The target is a bacterial SUI1 domain-containing protein: MSEIFFSTDPRFCSHCKHIPCICNRLGAPKKQTEPVRVRFAKNAKGSGMTLVERLPLHPEGKEELLKKLKKSLGCGGTVKEGRLEIQGEKKQQTAALLEKEGYKVRVL

The starting binder is a nanobody: QVQLQESGGGLVQAGGSLRLSCAASGRIDSNWEIGWFRKAPGKEREFVAAIELKYGYEYYADSVKGRFAFSRDNAKNTVYLQMNSLKPEDTAVYYCVAADYEYFDYDYLDENAYWGQGTQVTVSS

The two are predicted to dock like this:
Amino acid sequence: MSEIFFSTDPRFCSHCKHIPCICNRLGAPKKQTEPVRVRFAKNAKGSGMTLVERLPLHPEGKEELLKKLKKSLGCGGTVKEGRLEIQGEKKQQTAALLEKEGYKVRVL
Amino acid sequence: QVQLQESGGGLVQAGGSLRLSCAASGRIDSNWEIGWFRKAPGKEREFVAAIELKYGYEYYADSVKGRFAFSRDNAKNTVYLQMNSLKPEDTAVYYCVAADYEYFDYDYLDENAYWGQGTQVTVSS
């Protein structure tokens, strides 16, 4: 069964992939259509970061979640292209924090 | 429509190296990932590695991290997976896979990805 990842419907939310949007400003939505994805990426220079993807949050919510994660993990991070980029190889620690915030999480 | 052609499989002794190639024909968007899944007899298909074309981010399964590395030839529209320190456990058919990075997930790949025909890698002890 195919899922819609991109849509021309003006109510389509590119963040949560729902029609209509179910994103919150803060905290996990009442209903997730898919788990938040956490994976470790090496960049082109070979250093690494933990990516948090498929967050059903508007940009303001993403920045607030990142602030909490950075404080808890004691490291840097940024929001880029709708994903959180957290310094270092911290998949498991990040997933645990996201679960504490109420998200369903898949670690890849 | 995209077509993927793998090459570079073969027989090698444990500790040896192989380089897999995946040449893509057709239109590849910059937001795609190209990567590899492998299937061994009696085991489920498993993720091996992927590269995100836009930013060059590389993703590796824990079982291959540190041993496998990507490189690219953009002029040939080809990605390479250098496989070093090969183990008998790496024996499998390796499939090149391409999809939008949002679909590059085990649950969505069969419906949303292009797959190569596979290349056999056999690592003898």

Residues are numbered sequentially along each chain, not by an antibody scheme. All structures and binding outcomes here are computed, not measured.

The site lies mostly on the target's strands and is rich in positive charge, including Arg37, Arg39, Arg83 and Arg106. Among these sits a nonpolar patch of Ala41, Met49 and Leu51, while nearby loops supply Glu34, Arg54 and Glu81. The nanobody's CDR2 covers the patch, and CDR3 runs past the target's Arg37 and Arg54. Each step mutates the template, meaning the best design so far.

## Step 1: Tyr101Arg + Asp107Ile

The Tyr101Arg + Asp107Ile variant is predicted to bind more strongly than the starting template. In CDR3, Arg101 keeps the tyrosine's backbone hydrogen bond to the target's Arg37 and its packing on Arg83. It adds a salt bridge to the target's Glu81, which may outweigh having the like charge of Arg83 nearby. Ile107 gives up a salt bridge to the target's Arg106 and makes no steady contact. This step cannot separate the mutations, and both enter the template.

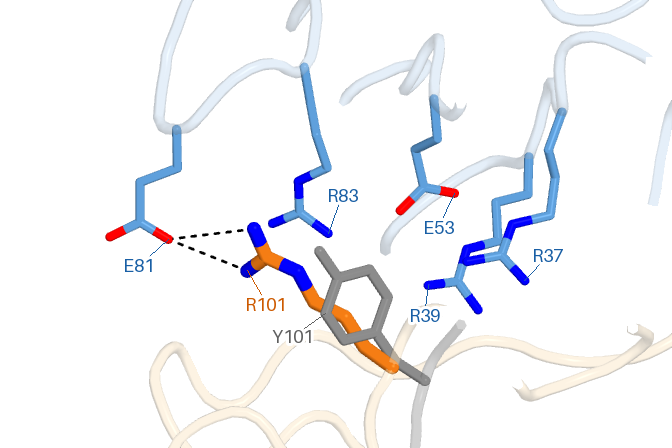
Tyr101Arg near the target's Arg37, Glu81 and Arg83, with the old side chain gray, the new one orange and target residues blue. Dashes in these pictures mark polar contacts in a single prediction; the description keeps to bonds found in a majority of the models.

## Step 2: Glu52Tyr + Arg101Asp

In silico, affinity falls sharply with Glu52Tyr + Arg101Asp, and no reliable binding pose emerges. In the template, Glu52 of CDR2 pairs with the target's Arg83, and Arg101 with its Glu81. Tyrosine cannot form the first salt bridge, and aspartate would face a like charge at the second. Either could be responsible, and neither is kept.

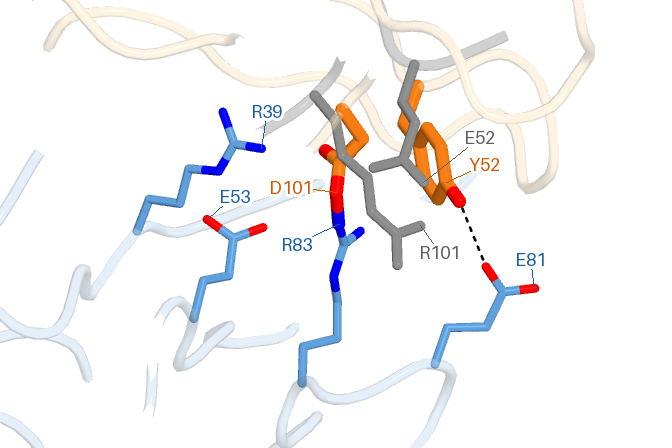
Glu52Tyr + Arg101Asp with the target's Arg39, Glu53, Glu81 and Arg83.

## Step 3: Arg101Tyr + Glu111Asp

Here Arg101Tyr + Glu111Asp lowers predicted binding. The restored tyrosine still touches the target's Arg37 and Arg83 but has no salt bridge to Glu81. CDR3 position 111 makes no steady contact with either side chain, so the lost charge pair is the likelier cause. The template stays.

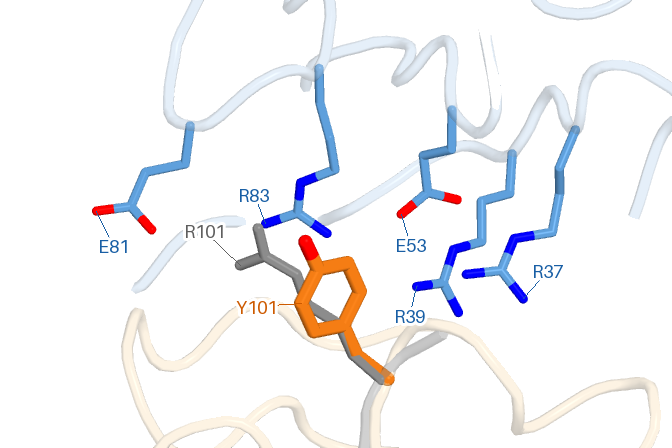
Arg101Tyr beside the target's Arg37, Glu81 and Arg83.

## Step 4: Tyr59Gln

With Tyr59Gln, the partners are expected to associate far less readily, and the nanobody has no dependable pose. The template's Tyr59, in CDR2, lies against the target's Arg39, Phe40, Ala41 and Leu51. A flexible, polar glutamine probably cannot replace a broad ring on this largely nonpolar surface. Tyr59 stays.

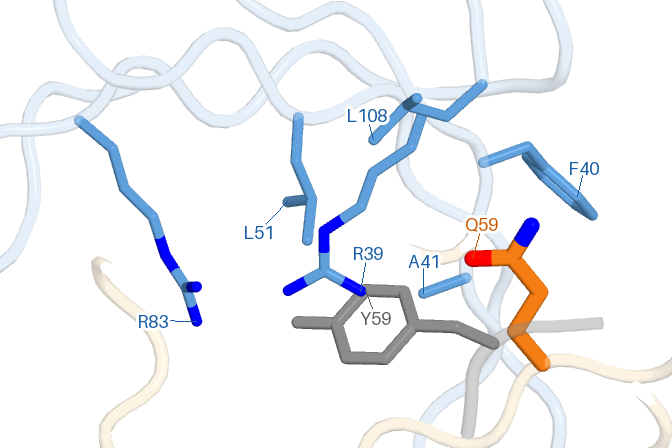
Tyr59Gln among the target's Arg39, Phe40, Ala41 and Leu51.

## Step 5: Glu58Asp

The Glu58Asp variant seems, in the model, to bind far more weakly than the template, with no convincing pose. Glu58 in CDR2 makes a backbone-to-backbone hydrogen bond with the target's Lys42, which aspartate could also make, so the contacts do not explain the drop. Aspartate is less comfortable in extended backbone conformations and may unsettle this segment. The mutation is dropped.

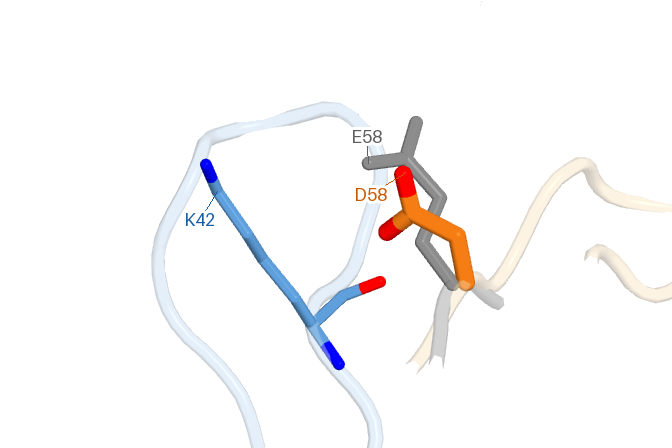
Glu58Asp by the target's Lys42, with the variant laid onto the template's pose.

## Step 6: Tyr59Ser

Computed affinity declines steeply with Tyr59Ser, and the binder's placement is again uncertain. Serine keeps a hydroxyl but is too small to cover the target's surface from Arg39 to Leu51. Together with the glutamine result, this suggests that the ring's bulk and packing are what count. The template is unchanged.

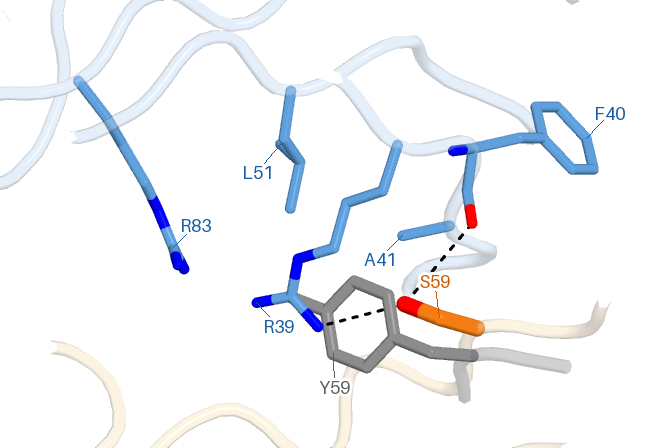
Tyr59Ser with the target's Arg39, Phe40, Ala41 and Leu51.

## Step 7: Tyr55Leu

Tyr55Leu raises predicted binding. This CDR2 residue rests against the target's Lys80 and Glu81 both before and after, though leucine cannot make the tyrosine's hydrogen bond to Glu81. Nearby, the binder's Lys54 now packs against the target's Glu81, and its Tyr57 against Glu85, while some CDR3 contacts fade. The smaller side chain may let CDR2 settle more snugly. Leu55 joins the template.

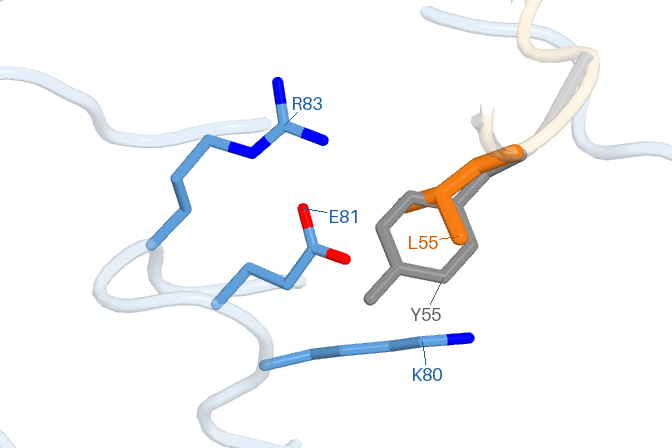
Tyr55Leu next to the target's Lys80, Glu81 and Arg83.

## Step 8: Tyr57Met + Tyr103Leu

The Tyr57Met + Tyr103Leu variant is predicted to associate much less readily than the template. In CDR2, methionine still reaches the target's Ala41, Asn43 and Met49, but loses Leu51 and Glu85, including the hydrogen bond to the latter. In CDR3, Leu103 loses the tyrosine's contact with the target's Phe5. Tyr57 seems well suited to a nonpolar patch with an acid at its edge, though either mutation could contribute. Both are discarded.

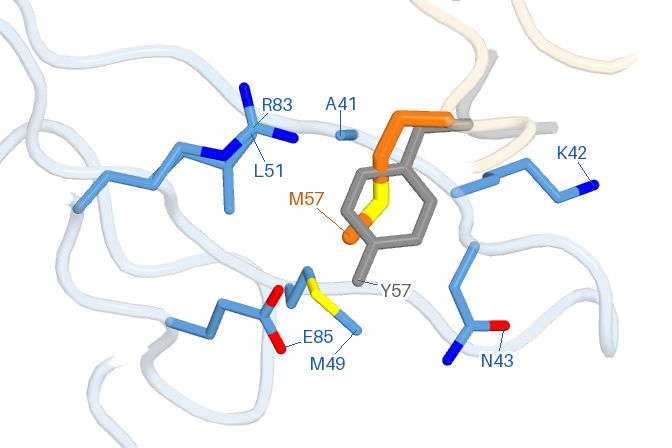
Tyr57Met among the target's Ala41, Asn43, Met49, Leu51 and Glu85.

## Step 9: Glu111Asp

On its own, Glu111Asp is predicted to bind about as strongly as the template. Neither acid makes steady contact with the target. Although the template has since changed, this supports attributing the decline in step 3 to the loss of Arg101. Glu111 is retained.

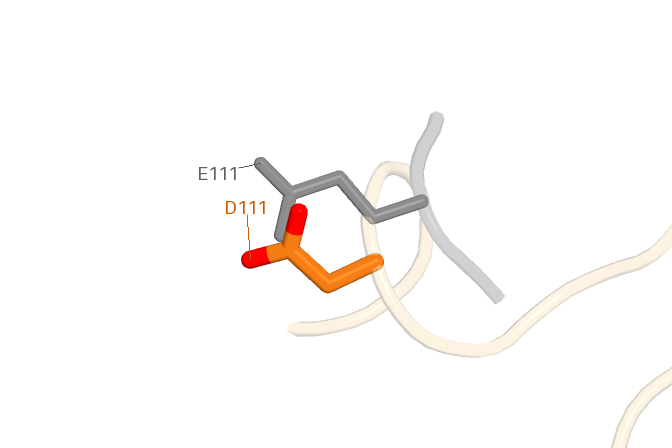
Glu111Asp, with no target residue close enough to be drawn.

## Step 10: Tyr103Val

In silico, the affinity of Tyr103Val is on par with the template's. Valine leaves the target's Phe5 and only grazes its Arg54. The ring at 103 thus looks dispensable, which points toward Tyr57Met as the main problem in step 8, although valine is not leucine. The template keeps Tyr103.

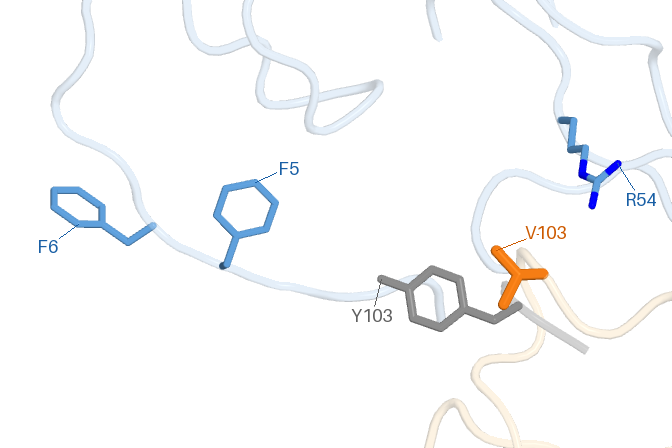
Tyr103Val near the target's Phe5, Phe6 and Arg54.

## Step 11: Tyr106Glu

Here Tyr106Glu strengthens predicted binding. Old and new side chains at this CDR3 position both merely brush the target's Arg106, so direct contacts do not account for the gain. An extra negative charge may suit this arginine-rich surface even without a steady salt bridge. Glu106 is carried forward.

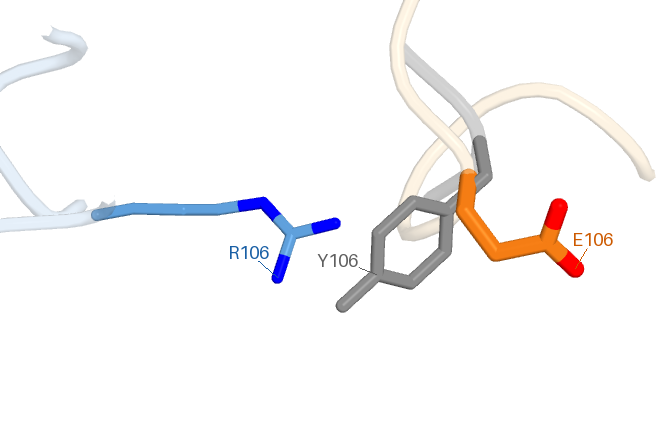
The binder's Tyr106Glu beside the target's Arg106.

## Step 12: Tyr108Phe

The Tyr108Phe variant is expected to associate as readily as the template. Removing the hydroxyl from this CDR3 residue costs a hydrogen bond to the target's Glu34, but the ring still lies against its Arg54. That hydrogen bond apparently adds little, perhaps because water can replace it. Tyr108 remains.

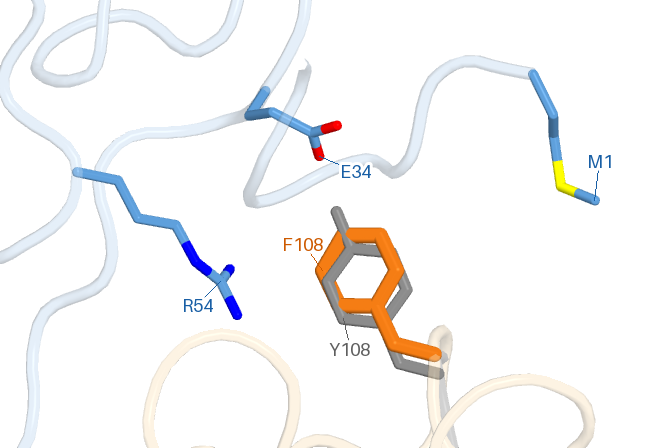
Tyr108Phe with the target's Glu34 and Arg54.

## Step 13: Glu102Gln + Asp105Lys

The model suggests that Glu102Gln + Asp105Lys binds far less strongly than the template. In CDR3, Gln102 removes a like-charge encounter with the target's Glu34 and makes backbone hydrogen bonds with Arg37 and Arg54. Lys105 touches the target's Arg106 and Leu108, but forfeits the aspartate's salt bridges to Arg54 and Arg106. Reversing a charge between arginines is the more plausible culprit, though neither mutation is tested alone. Neither is adopted.

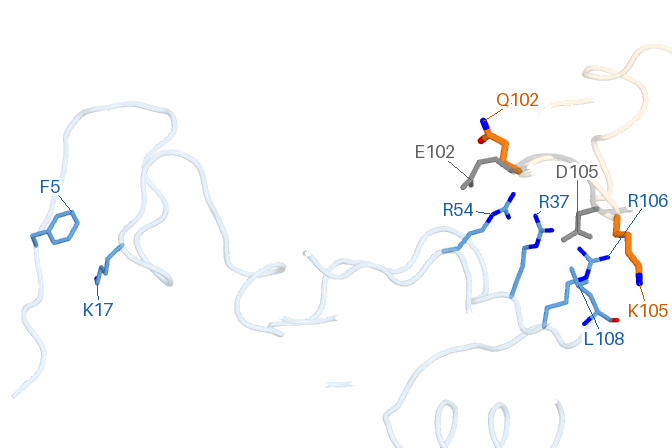
Glu102Gln + Asp105Lys near the target's Arg37, Arg54, Arg106 and Leu108.

## Step 14: Tyr103Val

On the template that now carries Glu106, Tyr103Val leaves computed affinity about level. This time valine keeps contact with the target's Phe5, and the binder's Asp100 and Tyr108 pick up contacts near the target's N-terminus. Since these come without a predicted benefit, that region probably contributes little. Tyr103 stays.

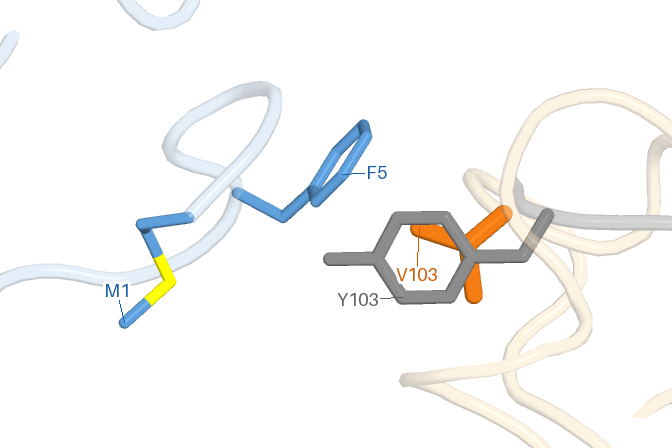
Tyr103Val by the target's Met1 and Phe5.

## Step 15: Phe104Asn

Phe104Asn greatly lowers predicted binding. Phe104 in CDR3 makes a backbone hydrogen bond with the target's Arg37, whereas asparagine only skims Arg37 and Arg54. The binder's Arg101 also loses its hydrogen bond to Arg37 and its salt bridge to Glu81. The phenyl ring may therefore hold the loop in a shape that positions its neighbors. Phe104 is kept.

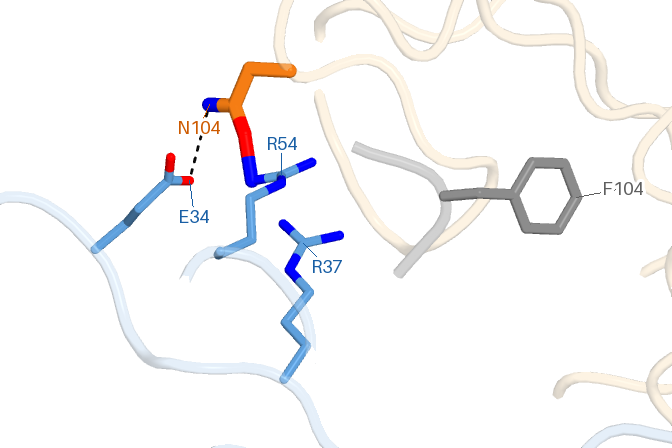
Phe104Asn near the target's Glu34, Arg37 and Arg54, with the earlier binder laid onto the new pose.

## Step 16: Glu58Tyr + Glu106Trp

With Glu58Tyr + Glu106Trp, the partners are predicted to associate much less readily. Tyr58 keeps the backbone bond to the target's Lys42 and adds packing there, while Trp106 lies against the target's Arg106. However, the binder's Arg101 stops packing on the target's Arg83, and its Phe104 loses the bond to Arg37. Removing acids beside a basic surface, or shifting CDR3, may outweigh the new packing. The mutations cannot be judged separately, and both are dropped.

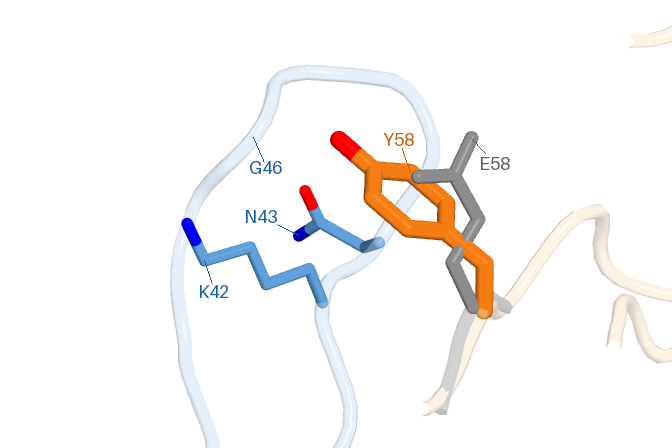
Glu58Tyr beside the target's Lys42, Asn43 and Gly46.

## The final design

The best design is the template from step 11, carrying Tyr55Leu + Tyr101Arg + Tyr106Glu + Asp107Ile. It is predicted to bind far better than the start, with a confidently modelled interface.

Its sequence is: QVQLQESGGGLVQAGGSLRLSCAASGRIDSNWEIGWFRKAPGKEREFVAAIELKLGYEYYADSVKGRFAFSRDNAKNTVYLQMNSLKPEDTAVYYCVAADREYFDEIYLDENAYWGQGTQVTVSS

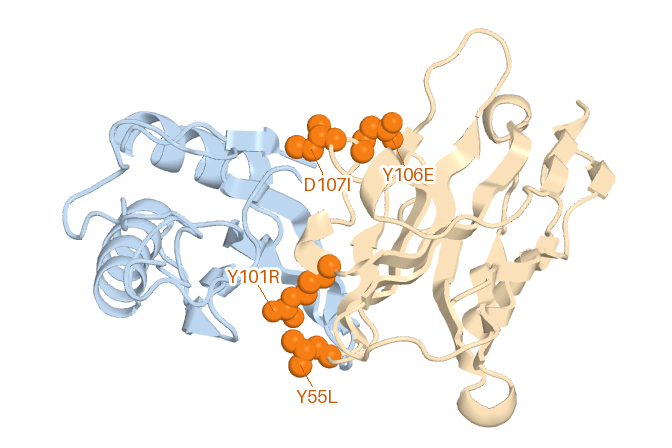
The whole final complex, with the target pale blue, the binder pale orange and side chains that differ from the start as orange spheres.

## What this target wants

In CDR2, the predictions favor tyrosines at 57 and 59 over the target's patch around Ala41 and Leu51, with the clearest evidence at 59. They prefer leucine to tyrosine at 55, and glutamate to aspartate at 58. In CDR3, they favor arginine at 101 to reach the target's Glu81, and phenylalanine at 104, probably to support the loop.

Elsewhere they lean toward acids facing the target's arginines: Glu106 on the binder, and, judging from paired mutations, Glu52 and Asp105. Valine at 103, phenylalanine at 108 and aspartate at 111 are tolerated without predicted gain. The changes to avoid are smaller polar residues at 59 or 104, shortening the acid at 58, and probably charge reversals at 101 or 105.